The target is a DNA polymerase III subunit delta' C-terminal domain-containing protein from Actinomycetaceae.

Target sequence: MREFPAVRAQVRELEEKQKRRATRTQRDVLDRDMVDLLSLYRDILTVQLGAQVPLINADLTKQIEQAAAAASSEQSVRRMDAIATARQRLAGNVAPQLALEAMMVALRPQG

Starting antibody Fv, numbered sequentially along each chain: VH: QVQLVQSGAEVKKPGSSVKVSCKASGYNFTEGSIHWVRQAPGQGLEWMGWIIPILDETQYNEKFKGRVTITADKSTSTAYMELSSLRSEDTAVYYCARVRGSVTYWGQGTTVTVSS VL: DIQMTQSPSSLSASVGDRVTITCKASQNIIHYLAWYQQKPGKAPKSLISSATTLLSGVPSRFSGSGSGTDFTLTISSLQPEDFATYFCQQQYPIPSTFGQGTKVEIK

Modelled complex:
């Protein structure tokens, strides 16, 4: 099939736009997931510390209480720091896989 | 065992300040919060505020806003509550309490008497 | 602020009686409620956390029930050492607030 040079140029341009769009969508989804995870650990820490403030994830109260009993407040702070670092790396154009892998290592159960 | 030991009784004049200490032992001081609660003679309990030592964060009951300051020294495992501009209605027993999860451990209380 | 209303304000009962004290929150506090015992001249002593959890060293005759806005402390068989004032406390949200207390007198 003989292709017209201007058509090939337009096809390449569309492919590059789709790649950029897909990558941006991936980063946005991952960032929202990390914000949700931060809110969960914020709730866990709130219970651990007796801060007596409303839970963001009140529909998950039982799970939050179980997680709060299973970890120390120092572990919860470290986990929140790891998520915040991953969000900074993602915003700084680190590949999503690398940002998440470092975070997942820091989130492993320890002790 | 968790233990909270408070400073001794104080007699103060109106307009002055009082600073009550609460020394914690038997646990990691960064684990949990220290709350301050007072009880006027023959009255119920009134929450004043808390400090979270691991975060160095405080929250206050708006009723005491501007008059109460809560601090902590992690190196000595000691929390402090300072109440300024004292009035006769501030006469009360002041308690510190350690909260972790939903469990509360109380100090012995510090009687503060404000009289002219 | 959440108001905590205790009932009754006082009661008299005999040794061996079943005693029930209620606490009503002005808003849903889920299960973030504690019960305390206070004797004259003493600091409060924690009895129940999270509405139903009996603390270590507290006699099994004490129990807590309820969730949401309506909570109950029960003493199944009153003993002479149970003469005291009992308080509920809501721990969600700030400012934390206490019931006005229930004085239990033993005949």
């Amino acid at each position: 099939m003989r292709e017209f040079p201007a058509v090939r140029a337009q096809v390449r341009e569309l492919e590059e736009k789709q790649k950029r769009r897909a990558t941006r969508t991936q980063r946005d989804v991952l960032d929202r997931d990390m914000v949700d995870l931060l809110s969960l650990y914020r709730d866990i820490l709130t219970v651990q510390l007796g801060a007596q403030v409303p839970l963001i994830n009140a529909d998950l109260t039982k799970q939050i209480e179980q997680a709060a009993a299973a970890a120390s407040s120092e572990q919860s702070v470290r986990r929140m720091d790891a998520i915040a670092t991953a969000r900074q790396r993602l915003a700084g154009n680190v590949a999503p896989q690398l940002a998440l892998e470092a975070m997942m290592v820091a989130l492993r159960p320890q002790g | 065992q968790v233990q909270l030991v408070q400073s001794g009784a104080e007699v103060k004049k109106p307009g002055s300040s009082v600073k009550v200490s609460c020394k914690a032992s038997g646990y990691n001081f960064t684990e949990g919060s220290i709350h301050w609660v007072r009880q006027a003679p023959g009255q119920g309990l009134e929450w004043m505020g808390w400090i979270i030592p691991i975060l160095d964060e405080t929250q206050y009951n708006e009723k005491f806003k501007g008059r109460v300051t809560i601090t902590a020294d992690k190196s000595t495992s000691t929390a402090y509550m300072e109440l300024s501009s004292l009035r006769s209605e501030d006469t009360a027993v002041y308690y510190c309490a350690r909260v972790r999860g939903s469990v509360t451990y109380w100090g012995q209380g510090t009687t503060v008497t404000v009289s002219s | 602020d959440i108001q905590m209303t205790q009932s009754p304000s006082s009661l008299s009962a005999s040794v061996g009686d079943r005693v029930t004290i209620t606490c009503k929150a002005s808003q849903n506090i889920i299960h973030y409620l504690a019960w305390y015992q206070q004797k004259p001249g003493k600091a409060p002593k924690s009895l129940i956390s999270s509405a139903t959890t009996l603390l270590s060293g507290v006699p099994s005759r004490f129990s807590g029930s309820g969730s949401g806005t309506d909570f109950t402390l029960t003493i199944s068989s009153l003993q002479p050492e149970d003469f005291a004032t009992y308080f509920c406390q809501q721990q969600y949200p700030i400012p934390s607030t206490f019931g006005q207390g229930t004085k239990v007198e033993i005949k």

All structures and changes in binding described here are a computational model's predictions, not measurements.

The first variant, VH G101L in CDR-H3, greatly improves predicted binding. Glycine offers only backbone hydrogen bonds, to target V47 and Q48. Leucine keeps the bond to V47 and lays its side chain against V47, Q48, A68 and A69, while VH I54 gains contact with target V77. Covering this largely nonpolar helical patch probably accounts for the gain, and the variant becomes the working design.

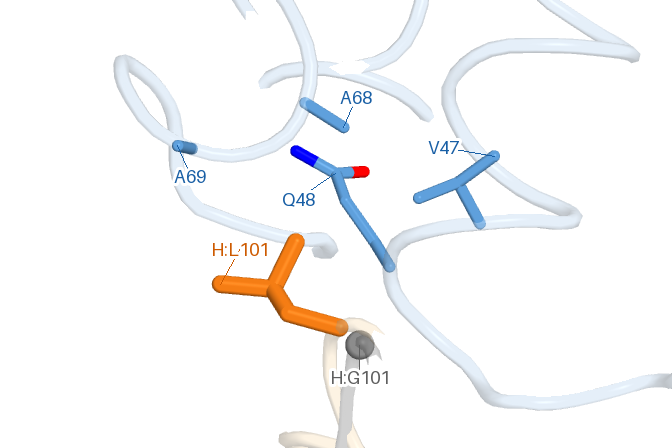
VH G101L beside target V47, Q48, A68 and A69, with the old side chain gray, the new one orange and target residues blue. Here and below, any dashes link polar atoms that lie close in one sampled model; the text counts only contacts that most of the models share.

VH L101A is strongly disfavored by the calculation. Alanine only grazes target V47 and Q48, losing both the backbone bond and the reach to A68 and A69. Hydrogen bonds from VH T30 to target E74 and from VL Y32 to target E65 also disappear. A methyl group seems too small for the patch, so leucine stays.

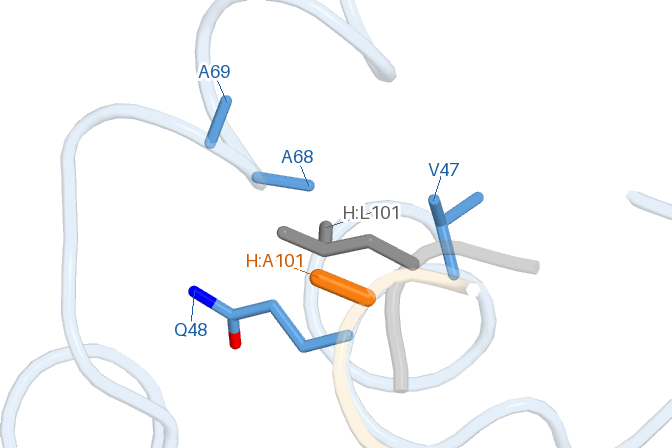
VH L101A with target V47, Q48, A68 and A69.

VH H35R, in CDR-H1, is predicted to be harmful. Arginine preserves the hydrogen bond to the backbone of target G50 but not histidine's packing on Q52, and VH W50 and I52 lose contacts with target A51. VL Y32 gains contacts with target Q52 and V53, apparently too little compensation. The longer, charged side chain may unsettle the fit around this loop, and histidine is retained.

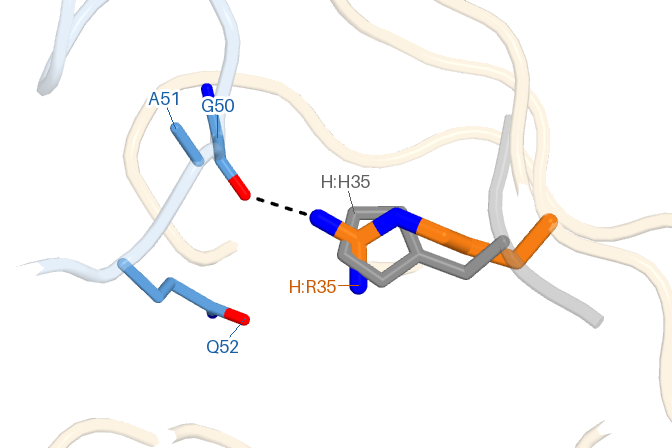
VH H35R with target G50, A51 and Q52.

With VH N28H + VH W50F + VL Y32Q + VL S96H, predicted binding falls sharply and the model cannot place the antibody reliably. VH N28 and VL S96 had been marginal contacts, whereas VH W50 hydrogen-bonded to the backbone of target A51 and VL Y32 to target E65. Phenylalanine lacks tryptophan's ring NH, which may contribute, but no single mutation can be blamed. The set is dropped.

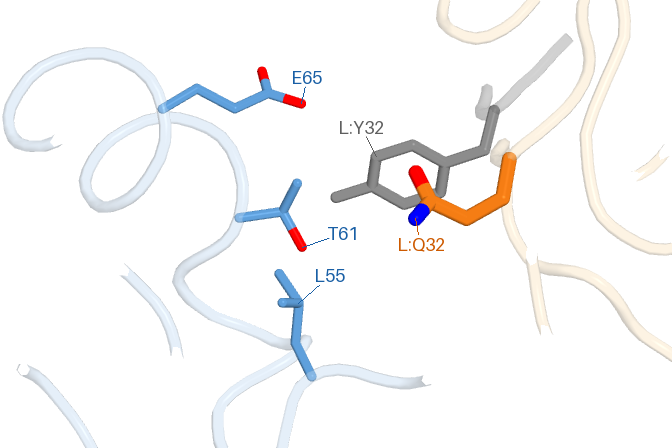
VL Y32Q with target L55, T61 and E65.

VL Y92F, in CDR-L3, reduces predicted binding. Both rings rest on target V53 and P54, so the contacts do not explain the cost of removing the hydroxyl. The working design keeps tyrosine.

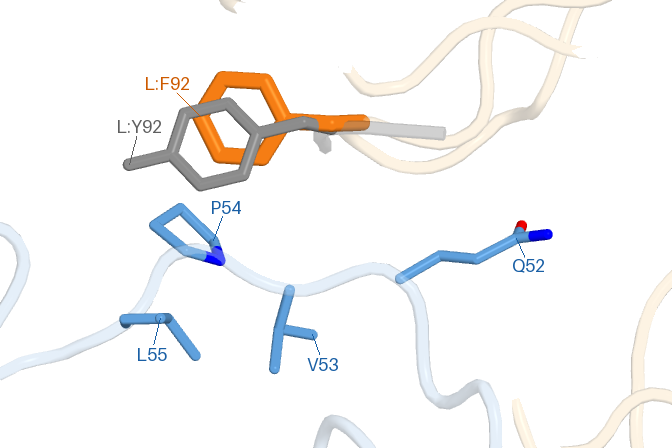
VL Y92F with target Q52, V53, P54 and L55.

The pair VH T30D + VH I52L is predicted to be helpful. Aspartate gives up threonine's hydrogen bonds to target S73 and E74 and only brushes L49 and S73. Leucine, in CDR-H2, covers target L49 and A51 as isoleucine did, while VH I54 loses contact with target E74 and VH L55 with L49. These losses offer no explanation for the gain, which cannot be assigned to either mutation. Both enter the working design.

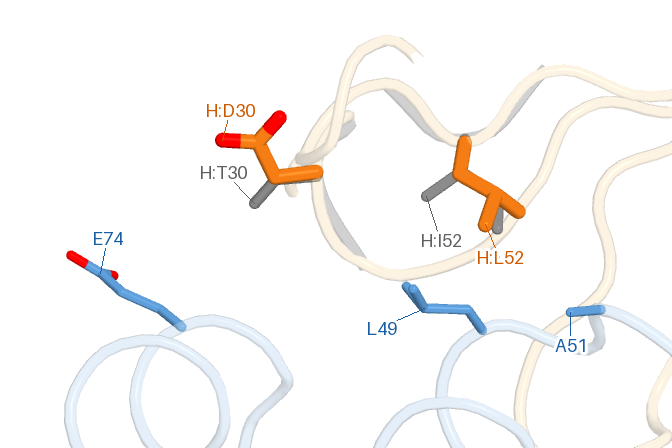
VH T30D + VH I52L with target L49, A51 and E74.

The calculation weighs heavily against VH E31L + VH S33F, finding no dependable binding arrangement. In the working design, VH E31 hydrogen-bonds to the side chain and backbone of target S73, and VH S33 to the backbone of L49 and G50. Neither nonpolar replacement can form side-chain hydrogen bonds, and phenylalanine may also crowd the space that serine fits. Neither is kept.

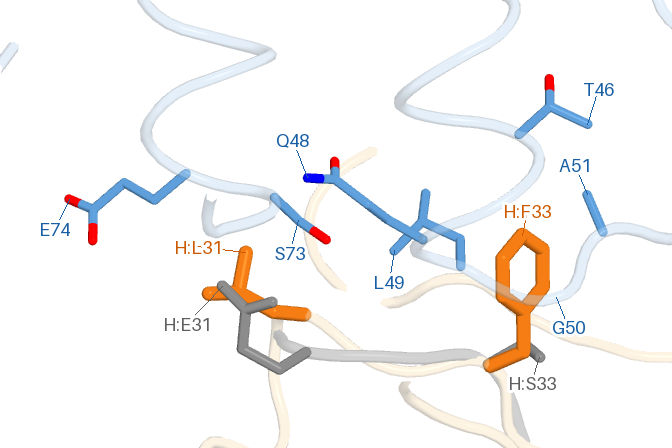
VH E31L + VH S33F laid onto the earlier design's pose, near target L49, G50 and S73.

Predicted binding improves with VH V103I + VL Y32R + VL L55A + VL P93V. VH 103 and VL 55 make no lasting target contact before or after. At VL 32, arginine trades tyrosine's bond to target E65 for one to the backbone of V53, plus packing on target L55. VL V93 still lies against target P54 and adds a backbone bond with Q52, plausibly because valine has the amide NH that proline lacks. VL I94 loses contact with target V53. The new backbone bonds may explain the gain, though no mutation is isolated, and all four are carried forward.

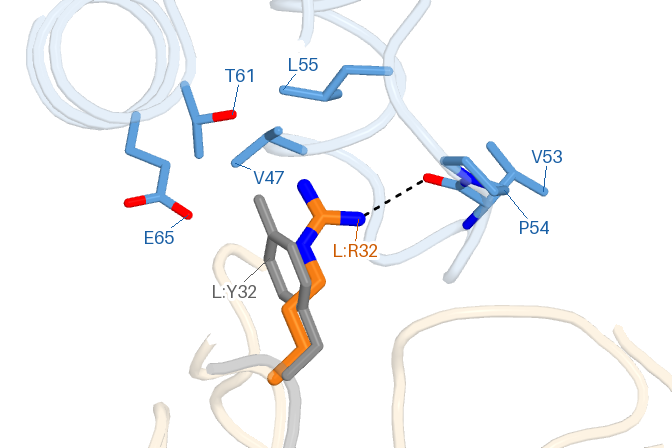
VL Y32R with target V53, P54, L55 and E65.

VH E31I + VH H35S + VH L52F + VH I54R is predicted to be very harmful and yields no trustworthy complex. The original residues hydrogen-bonded to target S73 and E74 (VH E31) and G50 (VH H35), or packed around target L49 (VH L52 and I54). Removing polar anchors while adding bulk and charge beside L49 offers several possible causes. The working design stands.

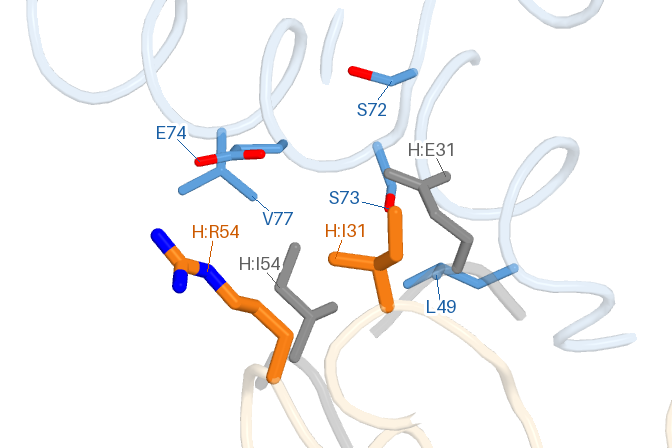
VH E31I + VH I54R laid onto the earlier design's pose, near target L49, S73, E74 and V77.

VH L52I + VH V99R + VL H31K + VL R32Y lowers predicted binding. Some contacts look attractive: VH I52 reaches target A51 as well as L49, VH R99 adds a hydrogen bond to Q52, and VL K31 replaces histidine's hydrogen bond to E65 with a salt bridge. However, VL Y32 lacks arginine's bond to the backbone of target V53, and bonds from VH S33 to G50 and VL V93 to Q52 vanish. The lost backbone bonds may outweigh the new contacts, and the variant is set aside.

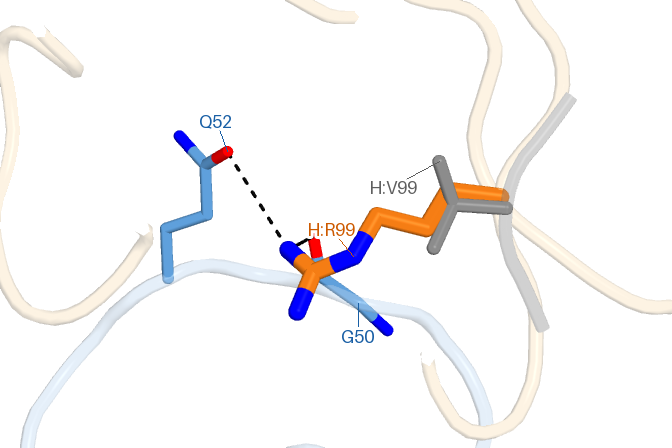
VH V99R with target G50 and Q52.

VH I54Y is disfavored by the calculation. Tyrosine keeps contact with target S73 and V77 and adds E74, but leaves L49, and VL V93 loses its backbone bond with target Q52. The compact isoleucine probably fits better against L49 than a large ring does, and it remains.

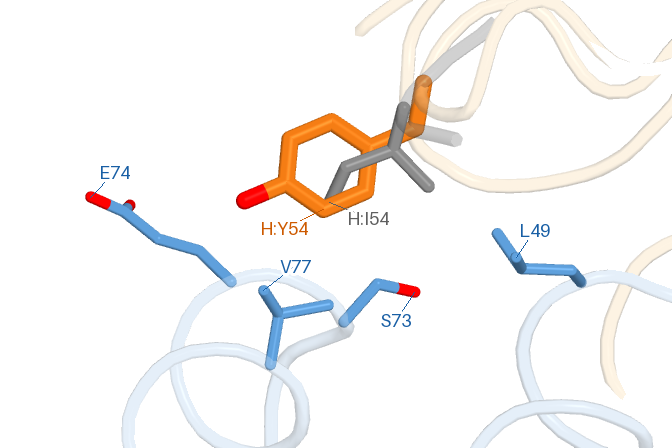
VH I54Y with target L49, S73, E74 and V77.

Combining VH W50F + VL V93F is predicted to be harmful. The phenylalanines still pack on target A51 and P54, respectively, but the hydrogen bonds to the backbone of A51 and Q52 are gone. VL R32 leaves target V53 and L55 for a salt bridge with E65, and VH R100 loses its bond to the backbone of target A71. Again a new salt bridge seems not to repay lost backbone bonds, so neither mutation is adopted.

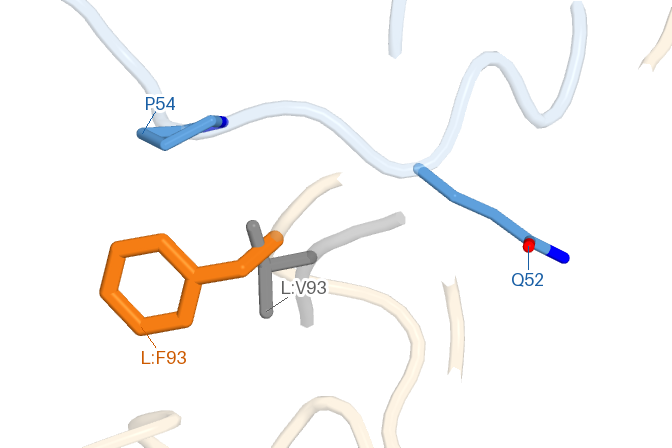
VL V93F with target Q52 and P54.

For VH E31T + VH W50Y + VH L52F + VH L101Q, predicted binding is much reduced. The antibody shifts on the target: VH T31 sits on L49 instead of S73, VH Y50 bonds to R42 instead of A51, and VH F52 spreads over T46, L49 and A51. VH Q101 abandons leucine's patch for a backbone bond with target L49, and VH S33 loses its bonds to L49 and G50. The new contacts appear to be poor substitutes, and the set is discarded.

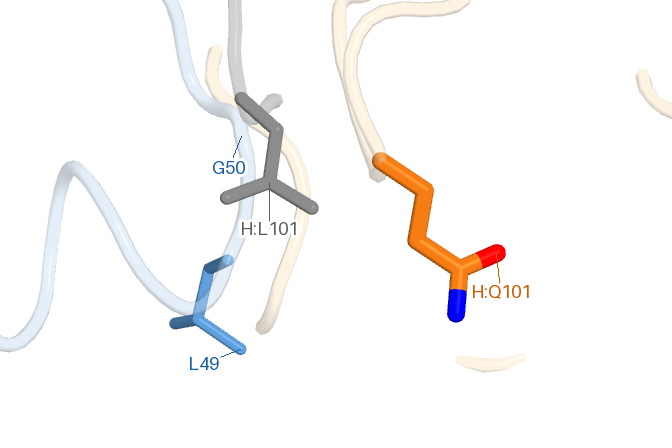
VH L101Q with target L49 and G50, the old binder laid onto the new pose.

VH E31L + VH L55V is strongly disfavored, and the model no longer settles on a placement. Leucine cannot reproduce glutamate's side-chain bonds around target S73, and valine shortens a side chain that touched target L45. Every variant replacing VH E31 has fared much worse, which suggests that it matters, although it is never changed alone. The working design is unaltered.

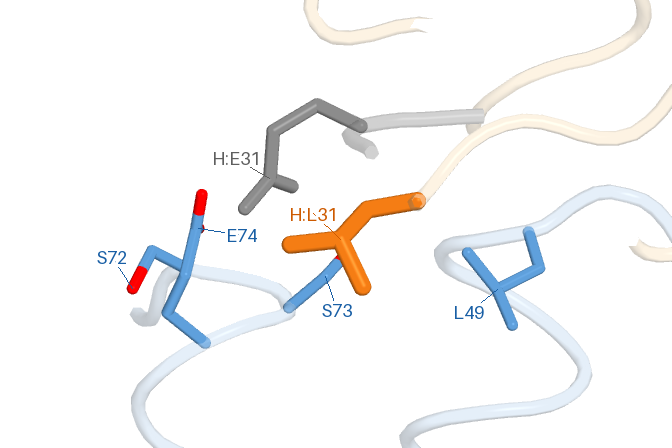
VH E31L with target L49, S72, S73 and E74.

A large drop in predicted binding accompanies VH G32Y + VH L52N + VH L101R + VL R32G, whose position on the target is uncertain. Tyrosine adds bulk where glycine skimmed target Q48 and L49, polar residues replace the leucines on target L49 and the V47 patch, and VL G32 has no side chain to reach target V53. Any of these could contribute, and none is kept.

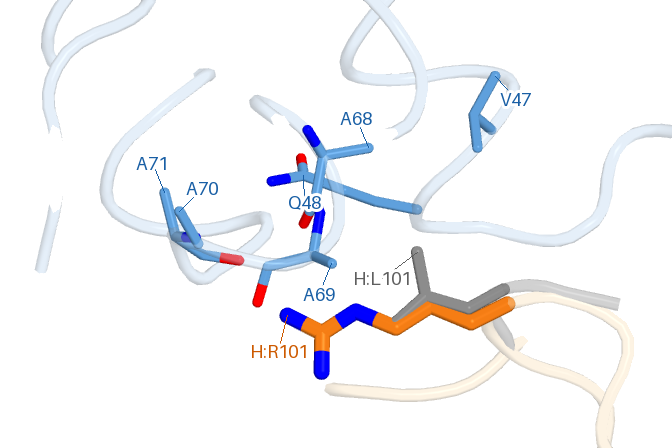
VH L101R laid onto the earlier design's pose, near target V47, Q48, A68 and A69.

The best design therefore carries VH T30D + I52L + G101L + V103I and VL Y32R + L55A + P93V. Its predicted binding is greatly improved over the start, and its interface is modelled with confidence.

Final sequence: VH: QVQLVQSGAEVKKPGSSVKVSCKASGYNFDEGSIHWVRQAPGQGLEWMGWILPILDETQYNEKFKGRVTITADKSTSTAYMELSSLRSEDTAVYYCARVRLSITYWGQGTTVTVSS VL: DIQMTQSPSSLSASVGDRVTITCKASQNIIHRLAWYQQKPGKAPKSLISSATTLASGVPSRFSGSGSGTDFTLTISSLQPEDFATYFCQQQYVIPSTFGQGTKVEIK

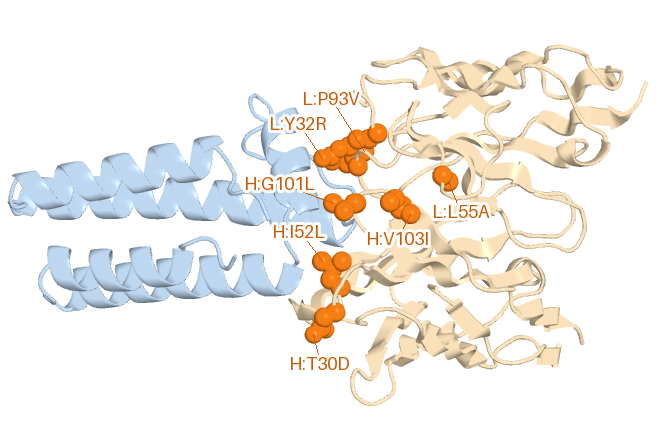
The whole final complex, with the target pale blue, the binder pale orange and side chains that differ from the start as orange spheres.

Against this target, the predictions favor a binder that combines aliphatic packing on the helices with hydrogen bonds to the backbone from L49 to V53. The clearest preference is leucine at VH 101, covering target V47, Q48, A68 and A69, where glycine and alanine seem too small. Isoleucine at VH 54 suits target L49 and V77, with leucine alongside at VH 52. Single mutations also support histidine at VH 35, beside target G50 and Q52, and tyrosine at VL 92, on P54.

Combined mutations, with less certainty, favor glutamate at VH 31 for target S73, a small polar serine at VH 33 and tryptophan's ring NH at VH 50. They also point to arginine at VL 32 for the backbone of target V53, and valine at VL 93 pairing with Q52. The calculation argues against replacing these polar anchors with nonpolar groups, placing arginine at VH 35 or tyrosine at VH 54, and accepting a salt bridge to target E65 at the expense of backbone hydrogen bonds.